Substitutions in a minibinder against a Brassicaceae FBD domain-containing protein

An exposed strand offers a binder backbone hydrogen bonds, but water offers them too, so a partner must also fit the surrounding side chains. This site, on an FBD domain-containing protein from Brassicaceae, combined such a strand with an N-terminal loop and a helix bearing both nonpolar and acidic residues.

Target sequence: MPELVKASVNIVCDQPEDILGSLASTRHLSLCLQTPYLPLATSFLFLDHLELFSCPSQWCNLLKDAPILRVLKLYQKHSQSNDVNDSWNQPISVPECLMSHLEIFEWRHYNGTDEEREAAKYILGNASCLKKASFYSKSARKRDILKELESVARGSKTCMLVFE

Starting binder, 85 residues: HSEYELPIDLRQLPDGSYRLRVIHEMDDGSQYVVQVLSSPDGINISLYTIDPDGVISYEPLDDEEFRDFLEVAQPLVDAFIRRYQ

Co-folded model of the target and the binder:
Amino acid sequence: MPELVKASVNIVCDQPEDILGSLASTRHLSLCLQTPYLPLATSFLFLDHLELFSCPSQWCNLLKDAPILRVLKLYQKHSQSNDVNDSWNQPISVPECLMSHLEIFEWRHYNGTDEEREAAKYILGNASCLKKASFYSKSARKRDILKELESVARGSKTCMLVFE
Amino acid sequence: HSEYELPIDLRQLPDGSYRLRVIHEMDDGSQYVVQVLSSPDGINISLYTIDPDGVISYEPLDDEEFRDFLEVAQPLVDAFIRRYQ
Repeated sequence: MPELVKASVNIVCDQPEDILGSLASTRHLSLCLQTPYLPLATSFLFLDHLELFSCPSQWCNLLKDAPILRVLKLYQKHSQSNDVNDSWNQPISVPECLMSHLEIFEWRHYNGTDEEREAAKYILGNASCLKKASFYSKSARKRDILKELESVARGSKTCMLVFE
Repeated sequence: HSEYELPIDLRQLPDGSYRLRVIHEMDDGSQYVVQVLSSPDGINISLYTIDPDGVISYEPLDDEEFRDFLEVAQPLVDAFIRRYQ
């Protein structure tokens, strides 16, 4: 039987859980989700590459569902609405992929808001295998954002920080 | 990257019906498509190809690559029907 290794999924509906469950065996997944929160009922045990477009506000909670993830890329669109309850919520425990596997982290359209900065600090501080962290920003505050990122304590001594 | 990805689109249409499309793009730019539509009138499944010029054909394919694509798409189709009947 042929095996689905990669999927690019665009979801504009409620209740996508059954469809996402059909993708549990993929190694590479690109998700465009239109809902603010989408708890994954599925464990992606083989997933090593995840791209998130239009990220849910609490995307860090998805990391526990992908324990061997090596590459995480965030491509956030500017059409997101403000959520009055949208504050950084640190995961209860450090996801396995951060402790043991994550090597590449990329964040496009990083604006350096308080919530984004706390999430970035969490990733950079806990990703002990991280080799490269890239942040791309068109903000007027680029210089300040870079200084903030450079000051973050690193879980990986060899991680190269790229800021553009 | 040059890695191939299987495009999947799941959405609710403006009339309230639901649509799943699973797509496989071939090297020449043509596409195999499985489309499932769920509406009050029932489930409609469409299998077709689109050539590189955009021309749609519903003619049956006797092609191993098309059969392999349908096997990969089947669990997605089954999950869609189970959820949105």

In the starting model, the binder's first strand paired with the target from Lys6 to Val12. The binder's helix ran from target Pro2 and Leu4 across to the target helix around Ile19 and Leu23. Every structure and outcome here was computed, and none was measured. Each candidate carried one substitution and was compared with the parent sequence, the best design up to that point.

1. Tyrosine 84 to methionine changed a residue near the end of the binder helix that hydrogen-bonded to the backbone of target Asp14 and Gln15. The candidate ranked far worse, and no reliable model of its complex emerged. Methionine lacks both the hydroxyl and the rigid ring, and either loss might have loosened this end of the interface.

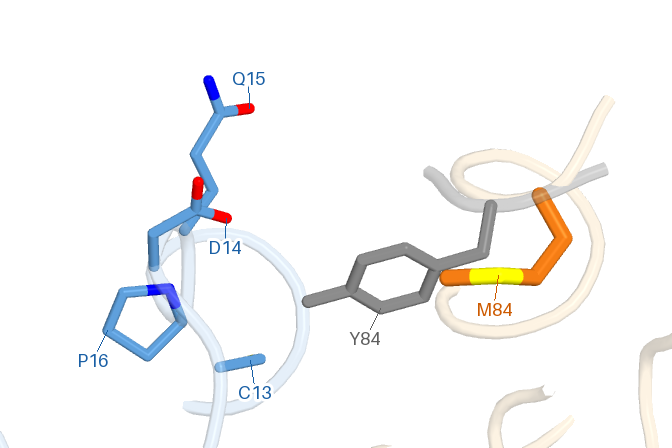
Tyrosine 84 to methionine near target Cys13, Asp14, Gln15 and Pro16, with the old side chain gray, the new one orange and target residues blue. Throughout, dashed lines are the polar contacts of just the one model drawn; the discussion ignores those that don't recur across predictions.

2. Serine 2 to arginine altered the binder's N-terminal loop, where serine had no persistent contact with the target. Predicted binding was improved, and the candidate became the parent sequence. Arg2 made a backbone hydrogen bond with target Glu3. Binder Tyr4 gained backbone bonds with target Glu3 and Val5 and packed against Leu4, although binder Ile8 lost contact with target Leu23. The benefit probably came from extending the strand pairing, since no salt bridge to the arginine appeared.

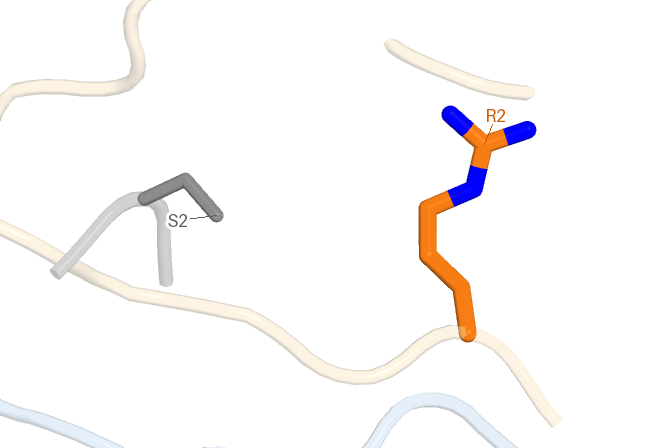
Serine 2 to arginine, with the old binder laid onto the new pose and no target residue near enough to draw.

3. Leucine 6 to aspartate fell in the binder's first strand. The leucine packed against target Leu4, and its backbone paired with Lys6 and Ser8. This was a much poorer predicted binder, with no dependable bound arrangement. A short, charged side chain would cover Leu4 poorly and be costly to remove from water.

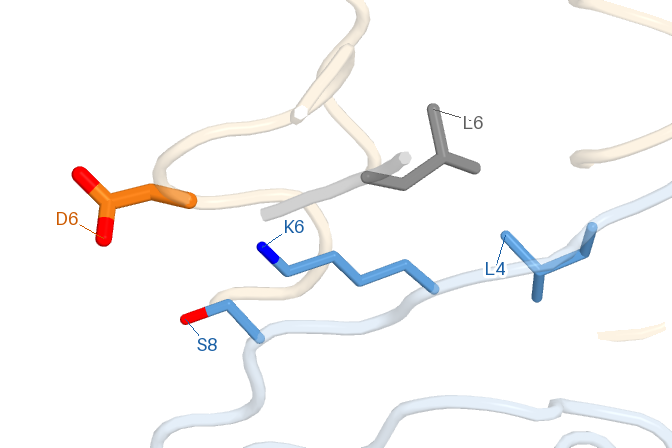
Leucine 6 to aspartate, laid onto the earlier design's pose beside target Leu4, Lys6 and Ser8.

4. Isoleucine 45 to threonine lay in the binder's fourth strand, at a position without steady target contact. The candidate ranked better and was carried forward. Thr45 also stayed off the target, and salt bridges from binder Glu3 to target Arg27 and from binder Arg83 to target Glu17 disappeared. These contacts did not explain the gain, which may have arisen within the binder's own fold.

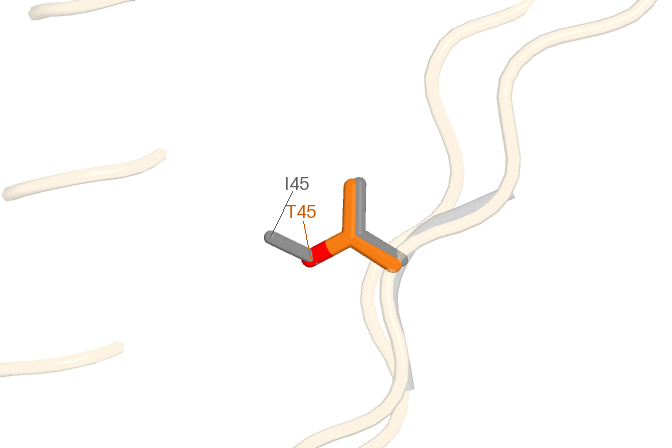
Isoleucine 45 to threonine, with no target residue close enough to show.

5. Proline 75 to alanine replaced a residue in the binder helix that only grazed target Ser22. Predicted affinity was lower. Ala75 and binder Val72 now packed against target Met1, while binder Arg2 and Tyr4 lost their backbone bonds to target Glu3, and Tyr4 left target Pro2. Alanine usually suits a helix better than proline, but here it seemed to draw the target's N-terminus away from the strand pairing.

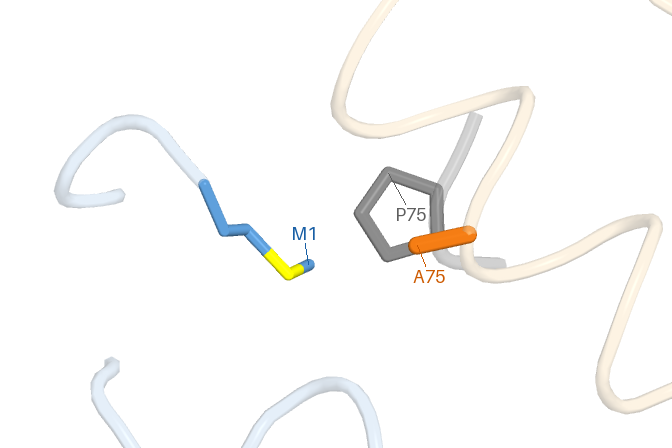
Proline 75 to alanine, shown with target Met1.

6. Leucine 6 to tyrosine put an aromatic ring at the strand position that packed against target Leu4 and paired with Lys6 and Ser8. Predicted binding was sharply reduced. Tyr6 kept those contacts, but binder Tyr4 no longer packed against target Leu4. The ring may have crowded its neighbor. Together with the aspartate result, this suggested that the position needed both leucine's nonpolar character and its moderate size.

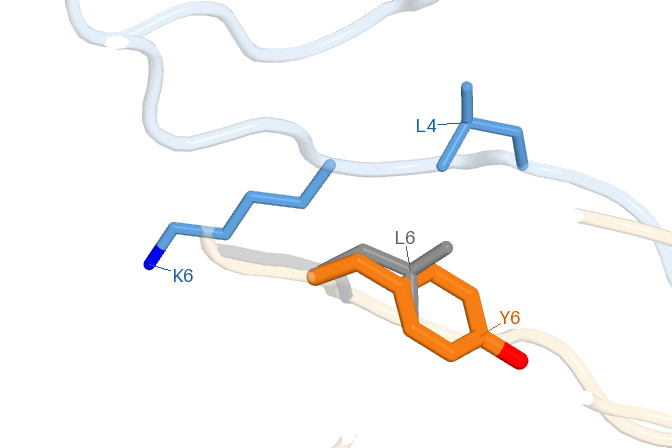
Leucine 6 to tyrosine beside target Leu4 and Lys6.

7. Glutamate 5 to tryptophan changed a residue in the binder's first strand that rested against target Lys6. The substitution was predicted to destabilize the complex. Trp5 still touched Lys6 and also reached target Ser8 and His28. Added nonpolar area probably earned little on this polar surface, whereas glutamate had complemented the lysine's charge.

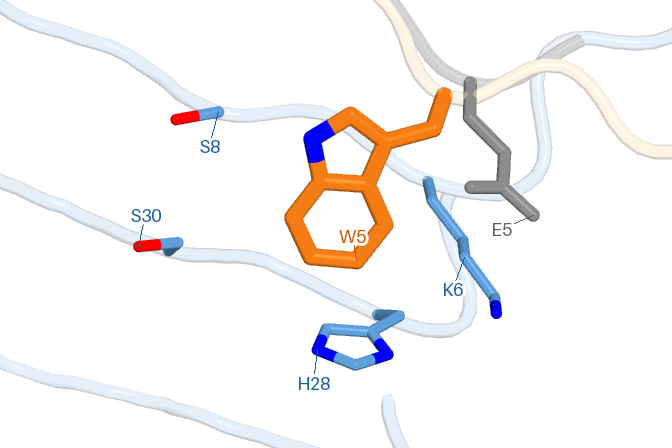
Glutamate 5 to tryptophan among target Lys6, Ser8, His28 and Ser30.

8. Phenylalanine 80 to leucine shrank a side chain in the binder helix that made only glancing contact with target Ile19. The candidate ranked far worse. Leu80 brushed Ile19 just as lightly, but binder Leu10 lost target Pro16, binder Arg83 lost target Gln15, and binder Tyr84 lost its bond to the target Asp14 backbone. The return of the salt bridge from binder Glu3 to target Arg27 did not compensate. The phenyl ring probably held neighboring interface residues in position.

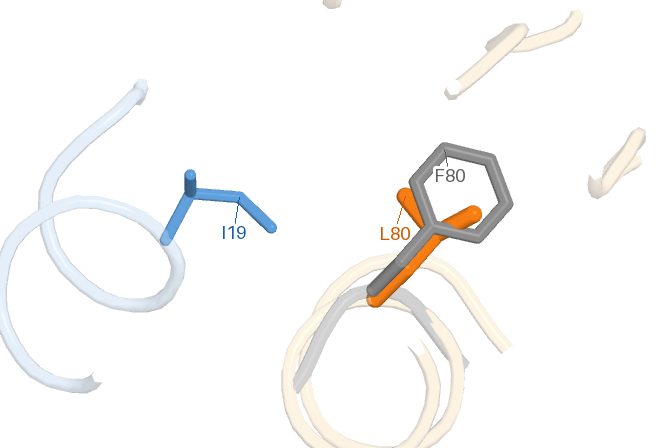
Phenylalanine 80 to leucine next to target Ile19.

9. Tyrosine 4 to phenylalanine removed a hydroxyl from the binder's first strand. The tyrosine packed against target Pro2 and Leu4 and made backbone bonds with Glu3, Val5 and Lys6. Predicted affinity was higher, and this became the new parent sequence. Phe4 preserved all of those contacts, and binder Val72 gained packing against target Glu3. The hydroxyl had shown no bond to the target, so a purely nonpolar ring was probably easier to bury there.

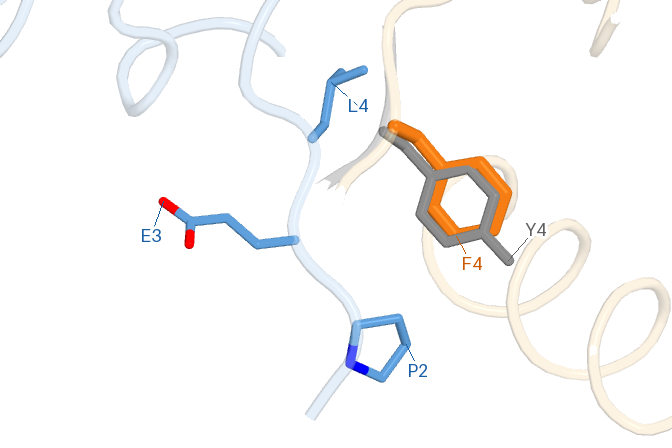
Tyrosine 4 to phenylalanine with target Pro2, Glu3 and Leu4.

10. Leucine 6 to aspartate was tried again, now alongside binder Phe4, with the leucine still against target Leu4 and paired with Lys6 and Ser8. The change was predicted to destabilize the complex severely. Asp6 retained only the backbone bond to Ser8. Binder Phe4 and Val72 lost their contacts with target Glu3, although binder Leu76 gained packing against target Ser22. Charge in this nonpolar patch apparently loosened the adjoining strand pairing.

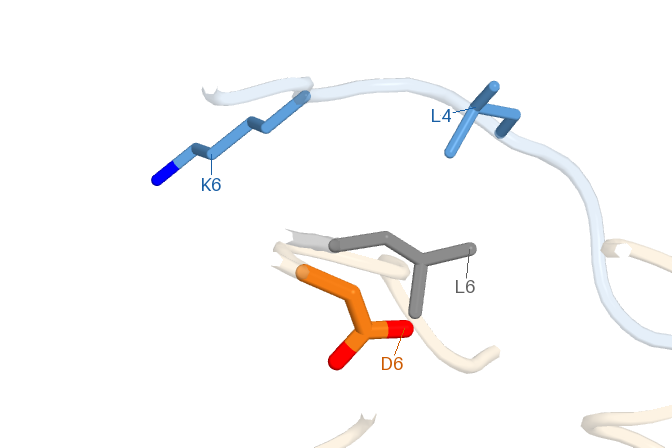
Leucine 6 to aspartate near target Leu4 and Lys6.

11. Tyrosine 32 to phenylalanine removed a hydroxyl in the binder's third strand, where the residue had no lasting target contact. Predicted binding was essentially unchanged, and the parent sequence was retained. Phe32 also remained clear of the target, so the hydroxyl seemed to matter little.

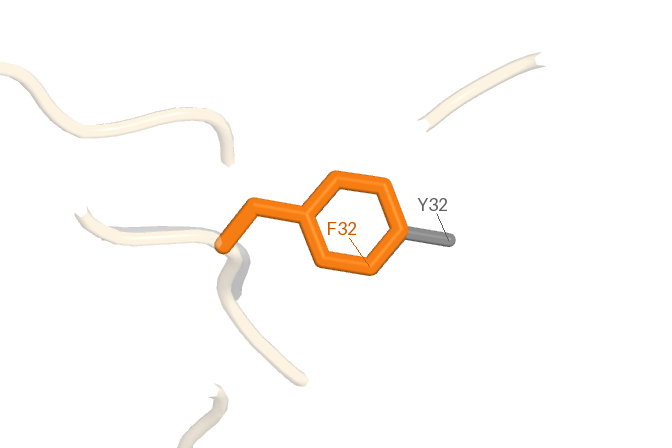
Tyrosine 32 to phenylalanine, with no target residue within drawing range.

12. Proline 7 to phenylalanine replaced a residue in the binder's first strand that lightly brushed target Ser8. The candidate ranked about level with the parent sequence and was not kept. Phe7 packed against Ser8, while binder Tyr18 lost a hydrogen bond to target Asp14. A large ring probably had little to gain from a small polar partner.

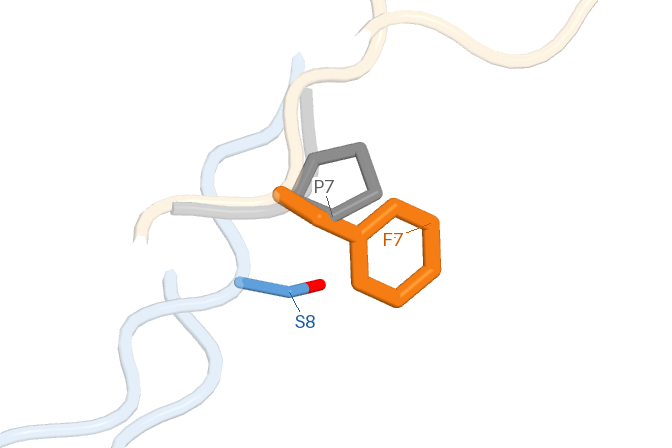
Proline 7 to phenylalanine beside target Ser8.

13. Tyrosine 84 to histidine revisited the helix residue that bonded to the backbone of target Asp14 and Gln15. Predicted affinity was about the same, so tyrosine stayed. His84 made no steady target contact, and binder Ala79 lost its packing against target Ile19. The hydrogen bonds therefore seemed dispensable in this parent sequence. Histidine may have preserved a ring shape that methionine lacked, though methionine had been tested in an earlier background.

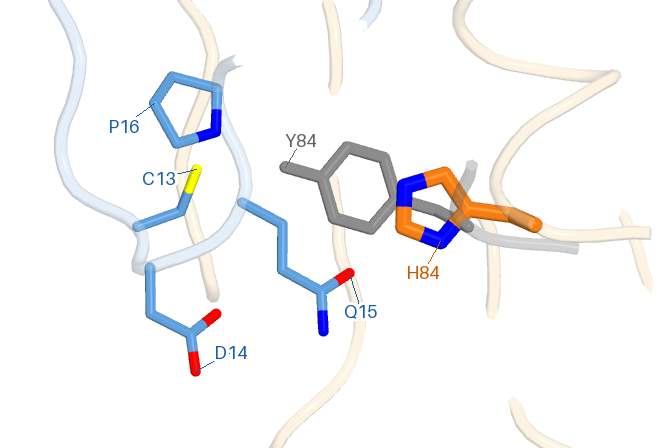
Tyrosine 84 to histidine near target Cys13, Asp14, Gln15 and Pro16.

14. Glutamate 71 to arginine reversed the charge of a binder helix residue that packed against target Pro2. The ranking hardly moved, and the substitution was not adopted. Arg71 touched Pro2 as well, suggesting that the contact relied on the hydrocarbon stem that both side chains share.

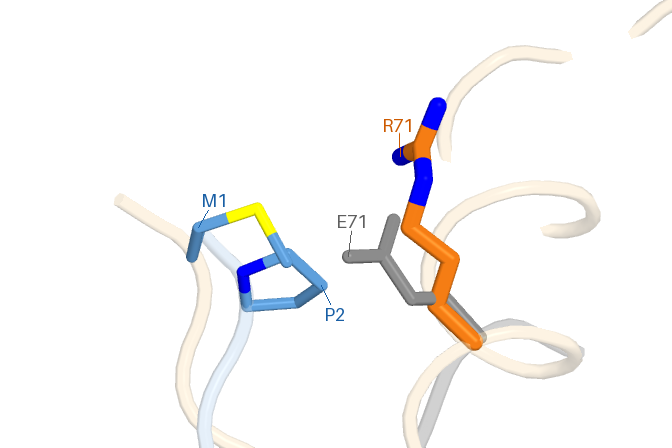
Glutamate 71 to arginine with target Met1 and Pro2.

15. Glutamine 35 to arginine added a charge to the binder's third strand, at a position with no stable target contact. Predicted binding was effectively unchanged, and the parent sequence stood. Arg35 found no partner on the target either, which probably left the charge with little influence.

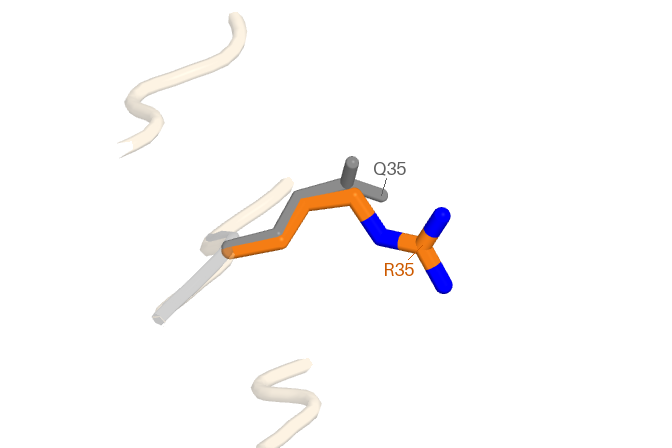
Glutamine 35 to arginine, with no target residue near enough to appear.

16. Valine 72 to arginine changed a binder helix residue that packed against target Pro2, Glu3 and Leu4. The candidate was a far poorer predicted binder and was set aside. Arg72 gave up that packing and only skimmed target Val5. Binder Arg2 lost its backbone bond to target Glu3, and binder Glu3 left target Val5. New hydrogen bonds from binder Phe4 to target Leu4 and from binder Glu5 to target Ser8 did not make up for this. The long, charged side chain probably displaced the target loop from a compact nonpolar seat.

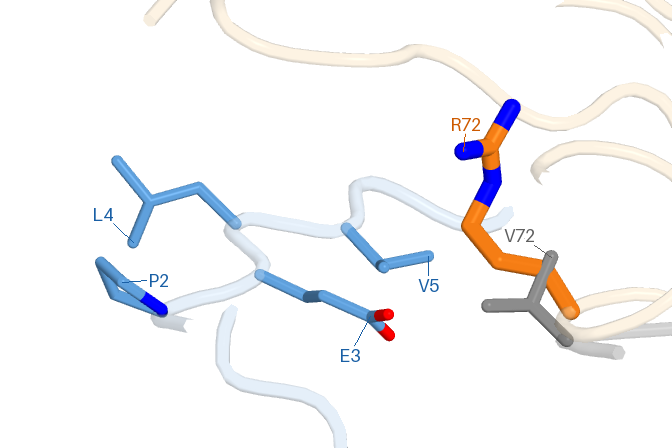
Valine 72 to arginine with target Pro2, Glu3, Leu4 and Val5.

The best design was candidate 9, which combined serine 2 to arginine, isoleucine 45 to threonine and tyrosine 4 to phenylalanine. It ranked far better than the starting binder, and its interface was predicted with confidence.

Final binder: HREFELPIDLRQLPDGSYRLRVIHEMDDGSQYVVQVLSSPDGINTSLYTIDPDGVISYEPLDDEEFRDFLEVAQPLVDAFIRRYQ

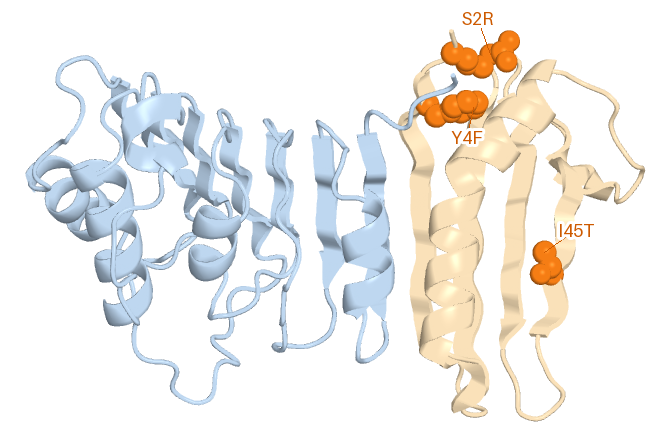
The final complex, with the target pale blue, the binder pale orange and side chains that differ from the start as orange spheres.

The predictions favored a binder whose backbone, from Arg2 to Gln12, paired with the target from Glu3 to Val12. Around target Pro2 and Leu4 they favored closely fitting nonpolar binder residues: phenylalanine at 4, leucine at 6 and valine at 72. Binder Ile8, Leu10, Leu76 and Ala79 covered the target's nonpolar strand and helix surfaces, and binder Arg82 and Arg83 formed salt bridges with target Asp18, although none of these positions was varied.

The models also preferred binder Pro75, Phe80 and Thr45, probably for indirect structural reasons, along with glutamate at 5 and possibly a ring at 84. Binder positions 7, 32, 35 and 71 tolerated the changes tried. The predictions argued against charge at 6 or 72, a bulky ring at 5 or 6, a smaller side chain at 80, and new contacts bought at the expense of the strand pairing.